Engineer: The target is a metallopeptidase from Thermoprotei: MKKLARCDINDILEEIKGIPELSYLDKERISFIVSRGSMSNAYAKIYGLHREIQVGFGIPPIYVIEFLCEKVSSLNMDEAFIILIHELLHIPPKFSGGLRPHGKHVNNFIARKLSMKIAHEVKAKFYERVSFCCDEKNPNFRRISSKIHSGKKSRL

The starting design is a 63-residue minibinder: MRRYVYIYDSDGNEIRVRLTMRRTPDGLDFEYVYEGSDEEEEELAEAVMEAMIELIRRLLRRR

The predicted pose of the binder on its target:
């Protein structure tokens, strides 16, 4: 059974914007979550919404990054940060929408290269933050129950 | 307003969700419905949509 928690890394995203190649990032349009109980082999994933929500509601593209706690726990600080950069690279420059595919502009070699431009203290802060968010006793973990019904709501 | 939207990832996998927004006296009310039958896909859609609705709420903050 999968559990998720919001994990606020906005301060870290501001540091990452210091890299010219990533200066286009907008923390107001990126949400970061951690999950436990996933069966995926991935360390992290990034999600976007297709153009319908952008057009229909008049909002810019938004993204969610998920770190999978069980997979990330096997990573050291530098490896975890490279994965964060990798997922951020999927966001197109100018926030034009969509996700850039793996390839020339999105790969682990580029992510590693850019990660080396960031101070060790920022990487340590990120690692500590994710470790805190991923703690099994984190009270913010919300259980995602298996339901045969749909129709979830969220209010202001 | 009611629209179909797609959650998609970097591998091109897509999940269609029906999103409804209503203005109420208390503010904006969002509802999403996953209309498929895959339990794992539904759980993913729920997790992602809740995080995204919070971002949308902040971007559309009006008082």
């Amino acid at each position: 059974m999968k559990k998720l928690a919001r994990c606020d890394i906005n301060d870290i995203l501001e540091e990452i914007k210091g890299i010219p190649e990533l200066s286009y990032l907008d923390k107001e349009r990126i949400s970061f979550i951690v999950s436990r109980g996933s069966m995926s082999n991935a360390y992290a994933k990034i999600y976007g919404l297709h153009r319908e929500i952008q057009v229909g509601f008049g909002i810019p593209p938004i993204y969610v990054i998920e770190f999978l706690c069980e997979k990330v726990s096997s990573l050291n600080m530098d490896e975890a940060f490279i994965i964060l950069i990798h997922e951020l690279l999927h966001i197109p420059p100018k926030f034009s929408g969509g996700l850039r595919p793996h390839g020339k502009h999105v790969n682990n070699f580029i992510a590693r290269k850019l990660s080396m431009k960031i101070a060790h203290e920022v990487k340590a802060k990120f690692y500590e933050r994710v470790s805190f968010c991923c703690d099994e006793k984190n009270p913010n973990f919300r259980r995602i129950s298996s339901k045969i019904h749909s129709g979830k709501k969220s209010r202001l | 307003m009611r629209r179909y939207v797609y959650i998609y990832d970097s591998d091109g996998n897509e999940i269609r969700v029906r999103l409804t927004m209503r203005r109420t006296p208390d503010g904006l009310d969002f509802e999403y419905v996953y209309e498929g039958s895959d339990e794992e896909e539904e759980e993913l859609a729920e997790a992602v949509m809740e995080a995204m609705i919070e971002l949308i709420r902040r971007l559309l903050r009006r008082r």

How does it sit?

Analyst: The binder's first strand pairs with the target's backbone at G48 and H50. Its helix lays M52, L55 and I56 against a largely hydrophobic surface that includes the target's I62. All structures here, and all verdicts on whether binding improves, weakens or holds, are computed rather than measured.

Engineer: The binder's E31 rests against the target's K153. What does E31M do?

Analyst: It ranks about the same and is not kept. Methionine only grazes K153, so the charge here seems dispensable.

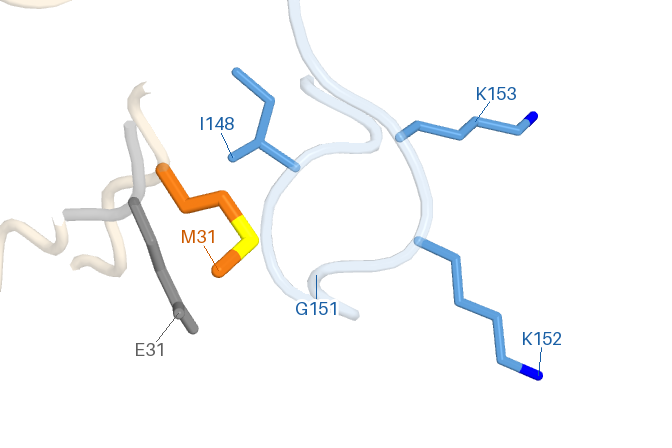
E31M near the target's K152 and K153, with the old side chain gray, the new one orange and target residues blue. Each close-up shows one of several predicted models, with close polar atoms joined by dashes; the text counts only contacts that most of the models share.

Engineer: Take R3L with M52L. R3 forms a salt bridge with the target's E52 and touches G56, while M52 covers its Y47, G48, L49, I62 and V64.

Analyst: This variant ranks lower and is dropped. Its pose is too uncertain to read contacts from. Losing the salt bridge or swapping flexible methionine for branched leucine could each be responsible.

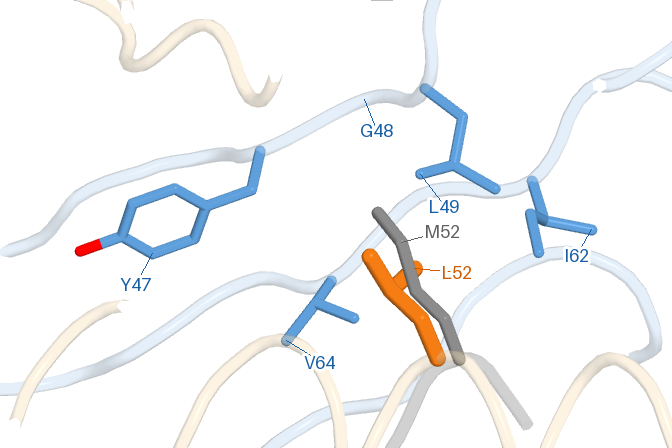
M52L beside the target's Y47, G48, L49, I62 and V64.

Engineer: And Y32F with I56Y? Y32 touches the target's K152, and I56 its I53, I59 and I62.

Analyst: The ranking holds, so neither is adopted. F32 skims the target's tail, while Y56 hydrogen-bonds to its G58 backbone and packs against I59 and P60. New contacts may simply offset lost ones.

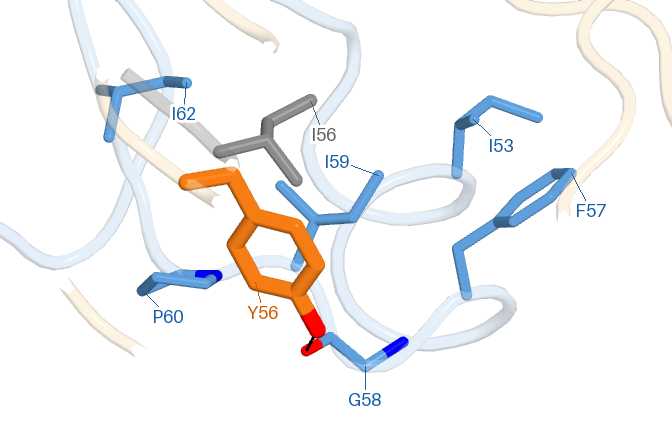
I56Y among the target's I53, G58, I59, P60 and I62.

Engineer: E40, in the binder's helix, has no lasting contact with the target. What about E40D?

Analyst: It ranks far higher and becomes the working design. D40 packs against the target's K2 and hydrogen-bonds to its backbone. Aspartate is one carbon shorter, which probably holds the carboxylate where that bond can form.

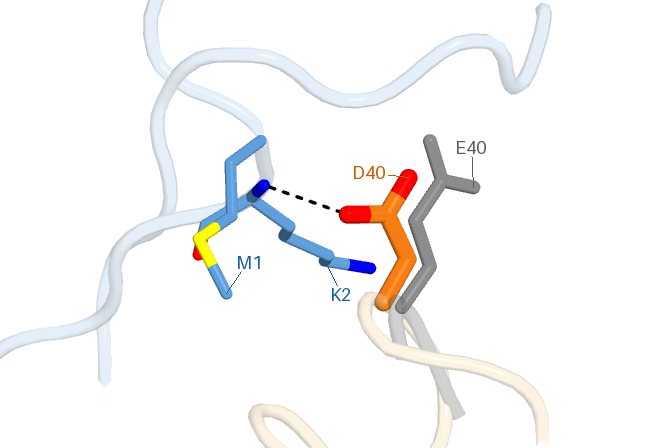
E40D by the target's M1 and K2, with the old binder overlaid on the new pose.

Engineer: V33, in the binder's third strand, just brushes the target's G151. How does V33E fare?

Analyst: Level with the working design, so valine stays. E33 finds no stable partner, although the binder's D29 now touches the target's K153.

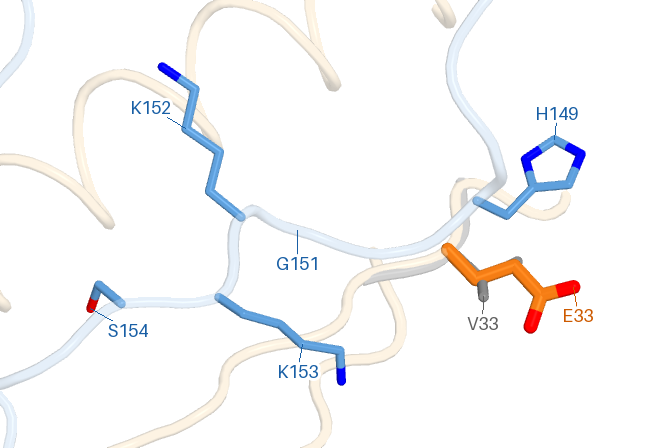
V33E near the target's G151, K152 and K153.

Engineer: The binder's R2 grazes the target's F57. Does R2K matter?

Analyst: The ranking hardly moves, and arginine remains. Lysine keeps the charge and makes no persistent contact, suggesting a peripheral position.

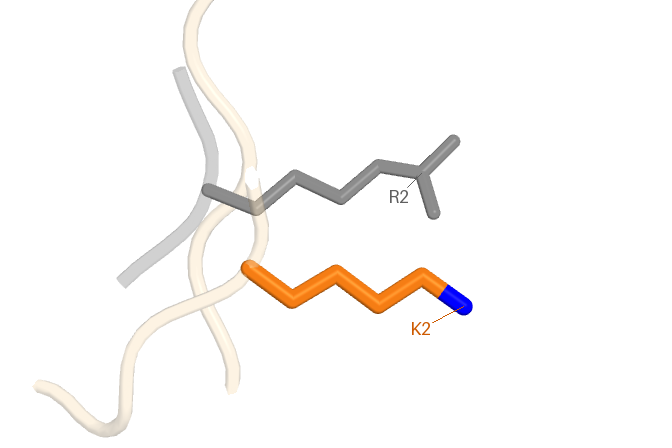
R2K, with no target residue near enough to show.

Engineer: What about Y34W with E42Y? Neither Y34, in a loop, nor E42, in the helix, touches the target consistently.

Analyst: The pair ranks far lower and is discarded. No reliable pose emerges, so contacts cannot explain the drop. The added bulk or lost charge might disturb the binder, but neither mutation can be singled out.

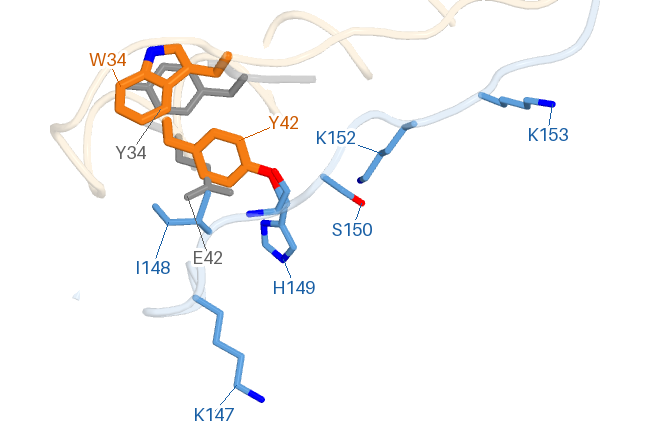
Y34W and E42Y with the target's K147, I148, H149, S150, K152 and K153.

Engineer: The binder's L55 sits against the target's R29, I30, S31 and I62. What happens with L55M?

Analyst: That ranks higher and joins the working design. M55 touches the same residues, and the binder's L44 picks up the target's K2. An unbranched, flexible side chain may settle into this patch more comfortably.

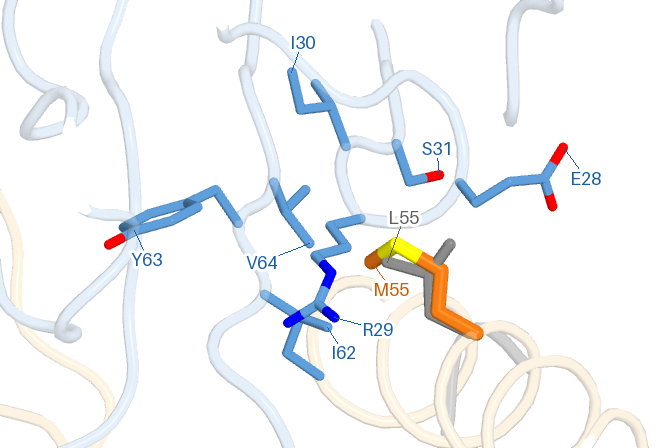
L55M against the target's R29, I30, S31 and I62.

Engineer: The binder's Y32 now only skims the target's I148, K152 and K153. And Y32S?

Analyst: It ties with the working design and is set aside. Serine makes no lasting contact, so the ring apparently contributes little.

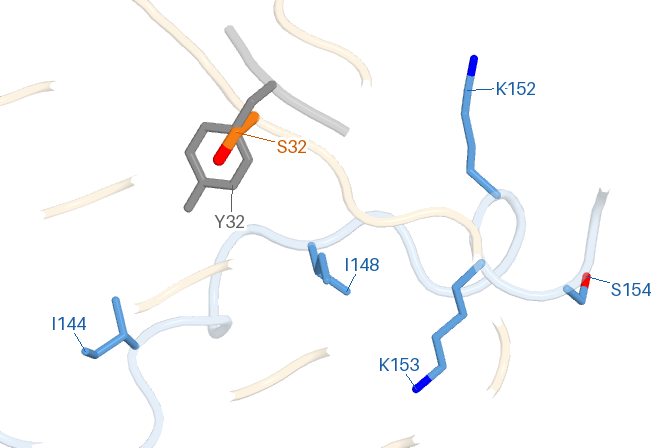
Y32S near the target's I148, K152 and K153.

Engineer: V5, in the binder's first strand, packs against the target's I53. How about V5A?

Analyst: No real change in rank, and valine is retained. Alanine still reaches I53, so a small nonpolar group seems sufficient.

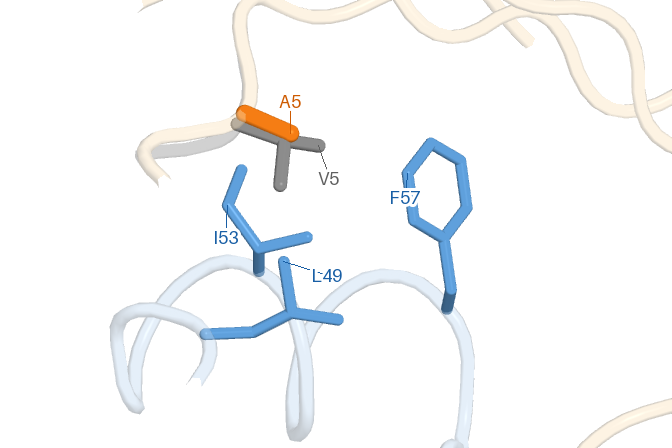
V5A beside the target's L49, I53 and F57.

Engineer: Suppose Y32S comes with R57E. Y32 has those faint tail contacts, and the binder's R57 has no steady partner in the working design.

Analyst: This variant ranks higher, and both mutations carry forward. Neither new residue holds onto the target, though the binder's V5 gains the target's F57 and its M49 gains L49. Since Y32S alone is neutral, R57E is the likelier cause, by itself or in combination. Negative charge may suit a target rich in lysine and arginine, but no direct contact shows it.

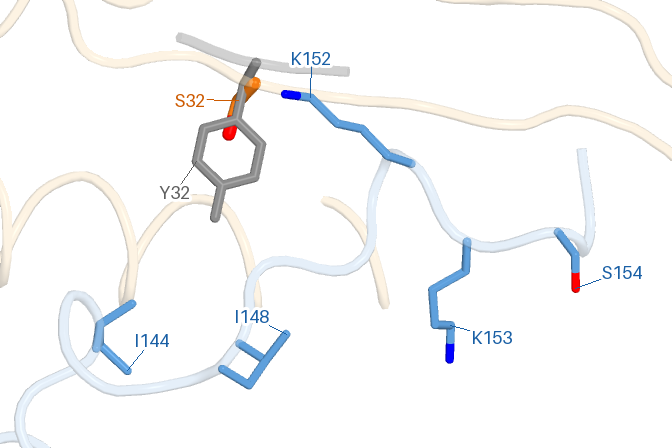
Y32S with the target's I144, I148, K152 and K153.

Engineer: D40 packs against the target's K2 and bonds to its backbone. What does D40Q give?

Analyst: A lower ranking, so aspartate stays. Q40 still touches K2, but its hydrogen bonds go to the target's G37 and M39 backbone instead. Glutamate and glutamine are both longer than aspartate and both miss the K2 bond, which points to length as important.

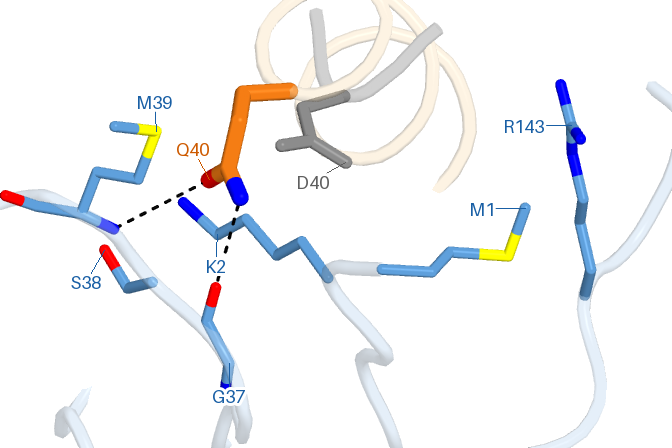
D40Q near the target's K2, G37 and M39.

Engineer: D11, in the loop after the binder's first strand, lightly touches the target's H102. What about D11P?

Analyst: It ranks far lower and is rejected. P11 meets the target's P101, but the pose shifts. The binder's Y6 loses its backbone bond with H50, and its M1 and V5 leave F57. Proline's rigid ring and missing amide hydrogen probably distort the turn and pull the strand out of place.

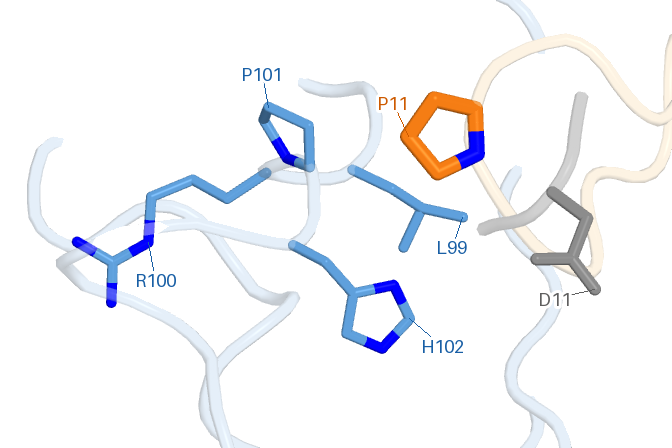
D11P beside the target's P101 and H102.

Engineer: Consider Y8W with L59I. Y8 packs against the target's G48, L49, H50, G98 and L99, hydrogen-bonding to the backbone of G48, L49 and G98. L59 touches the target's P60.

Analyst: Together they rank lower, and neither is kept. I59 still touches P60, while W8 loses L99 and the bond to G98. The missing tyrosine hydroxyl is a plausible cause, though the mutations are not separated.

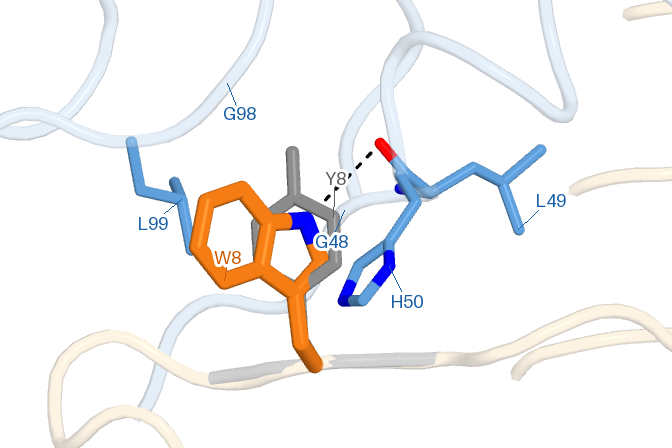
Y8W among the target's G48, L49, H50, G98 and L99.

Engineer: The binder's E54 forms a salt bridge with the target's R6. And E54M?

Analyst: Glutamate stays, because the variant ranks lower. M54 lies against R6 but cannot pair with its charge, and the binder's A51 loses R6 too. The salt bridge likely matters.

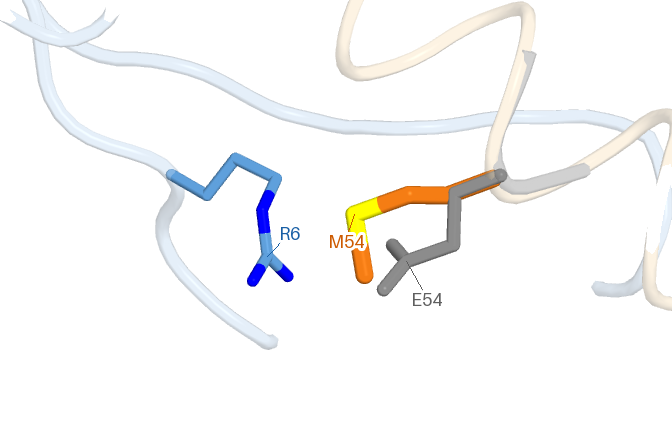
E54M next to the target's R6.

Engineer: M21, in the binder's second strand, packs against the target's F57. How does M21F compare?

Analyst: It ranks much the same and is not adopted. F21 keeps that contact, while the binder's M1 and V5 lose theirs with F57, so the ring may just displace other packing.

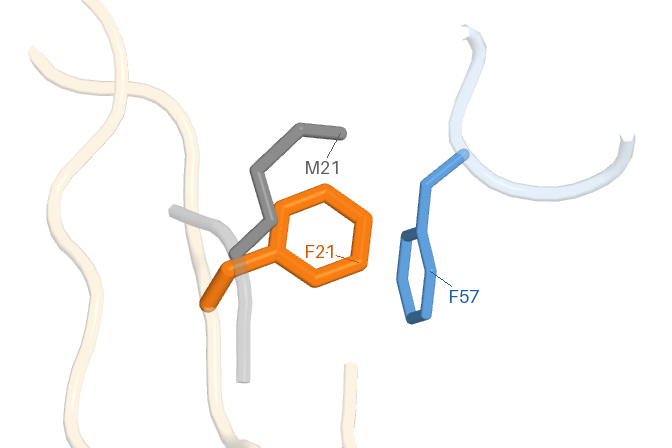
M21F against the target's F57.

Engineer: Which design comes out best overall?

Analyst: The one carrying Y32S, E40D, L55M and R57E. It ranks far higher than the start, and its predicted interface is confident. Its sequence is: MRRYVYIYDSDGNEIRVRLTMRRTPDGLDFESVYEGSDEDEEELAEAVMEAMIEMIERLLRRR

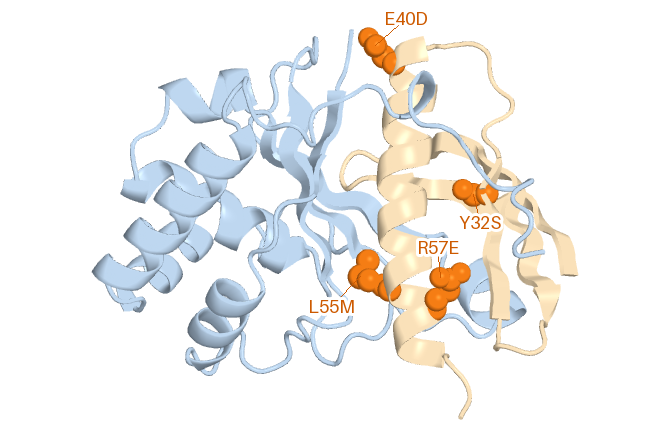
The final complex, with the target pale blue, the binder pale orange and side chains that differ from the start as orange spheres.

Engineer: So what does this target want from a binder?

Analyst: The predictions favor a first strand that pairs through Y6 and Y8 with the target's H50 and G48, with tyrosine at position 8 reaching G98. Nonpolar side chains at binder positions 5, 19 and 21 cover the target's I53 and F57, with some latitude in size at 5 and 21. Along the helix, M52 spans the target's Y47, L49 and V64, and methionine is preferred over leucine at 55, beside I30 and I62.

Around that core, the predictions favor acidic binder residues: a short aspartate at 40 for the target's K2 backbone, glutamate at 54 for R6, and probably glutamate at 57. The binder's E39 and E43 also pair with the target's R143, though no variant tests them. Binder positions 2 and 31 to 33 appear tolerant.

For predicted binding, avoid proline at 11, longer side chains at 40 and loss of the charge at 54. The pairs R3L with M52L, Y34W with E42Y, and Y8W with L59I are also disfavored, though the responsible mutation in each remains unknown.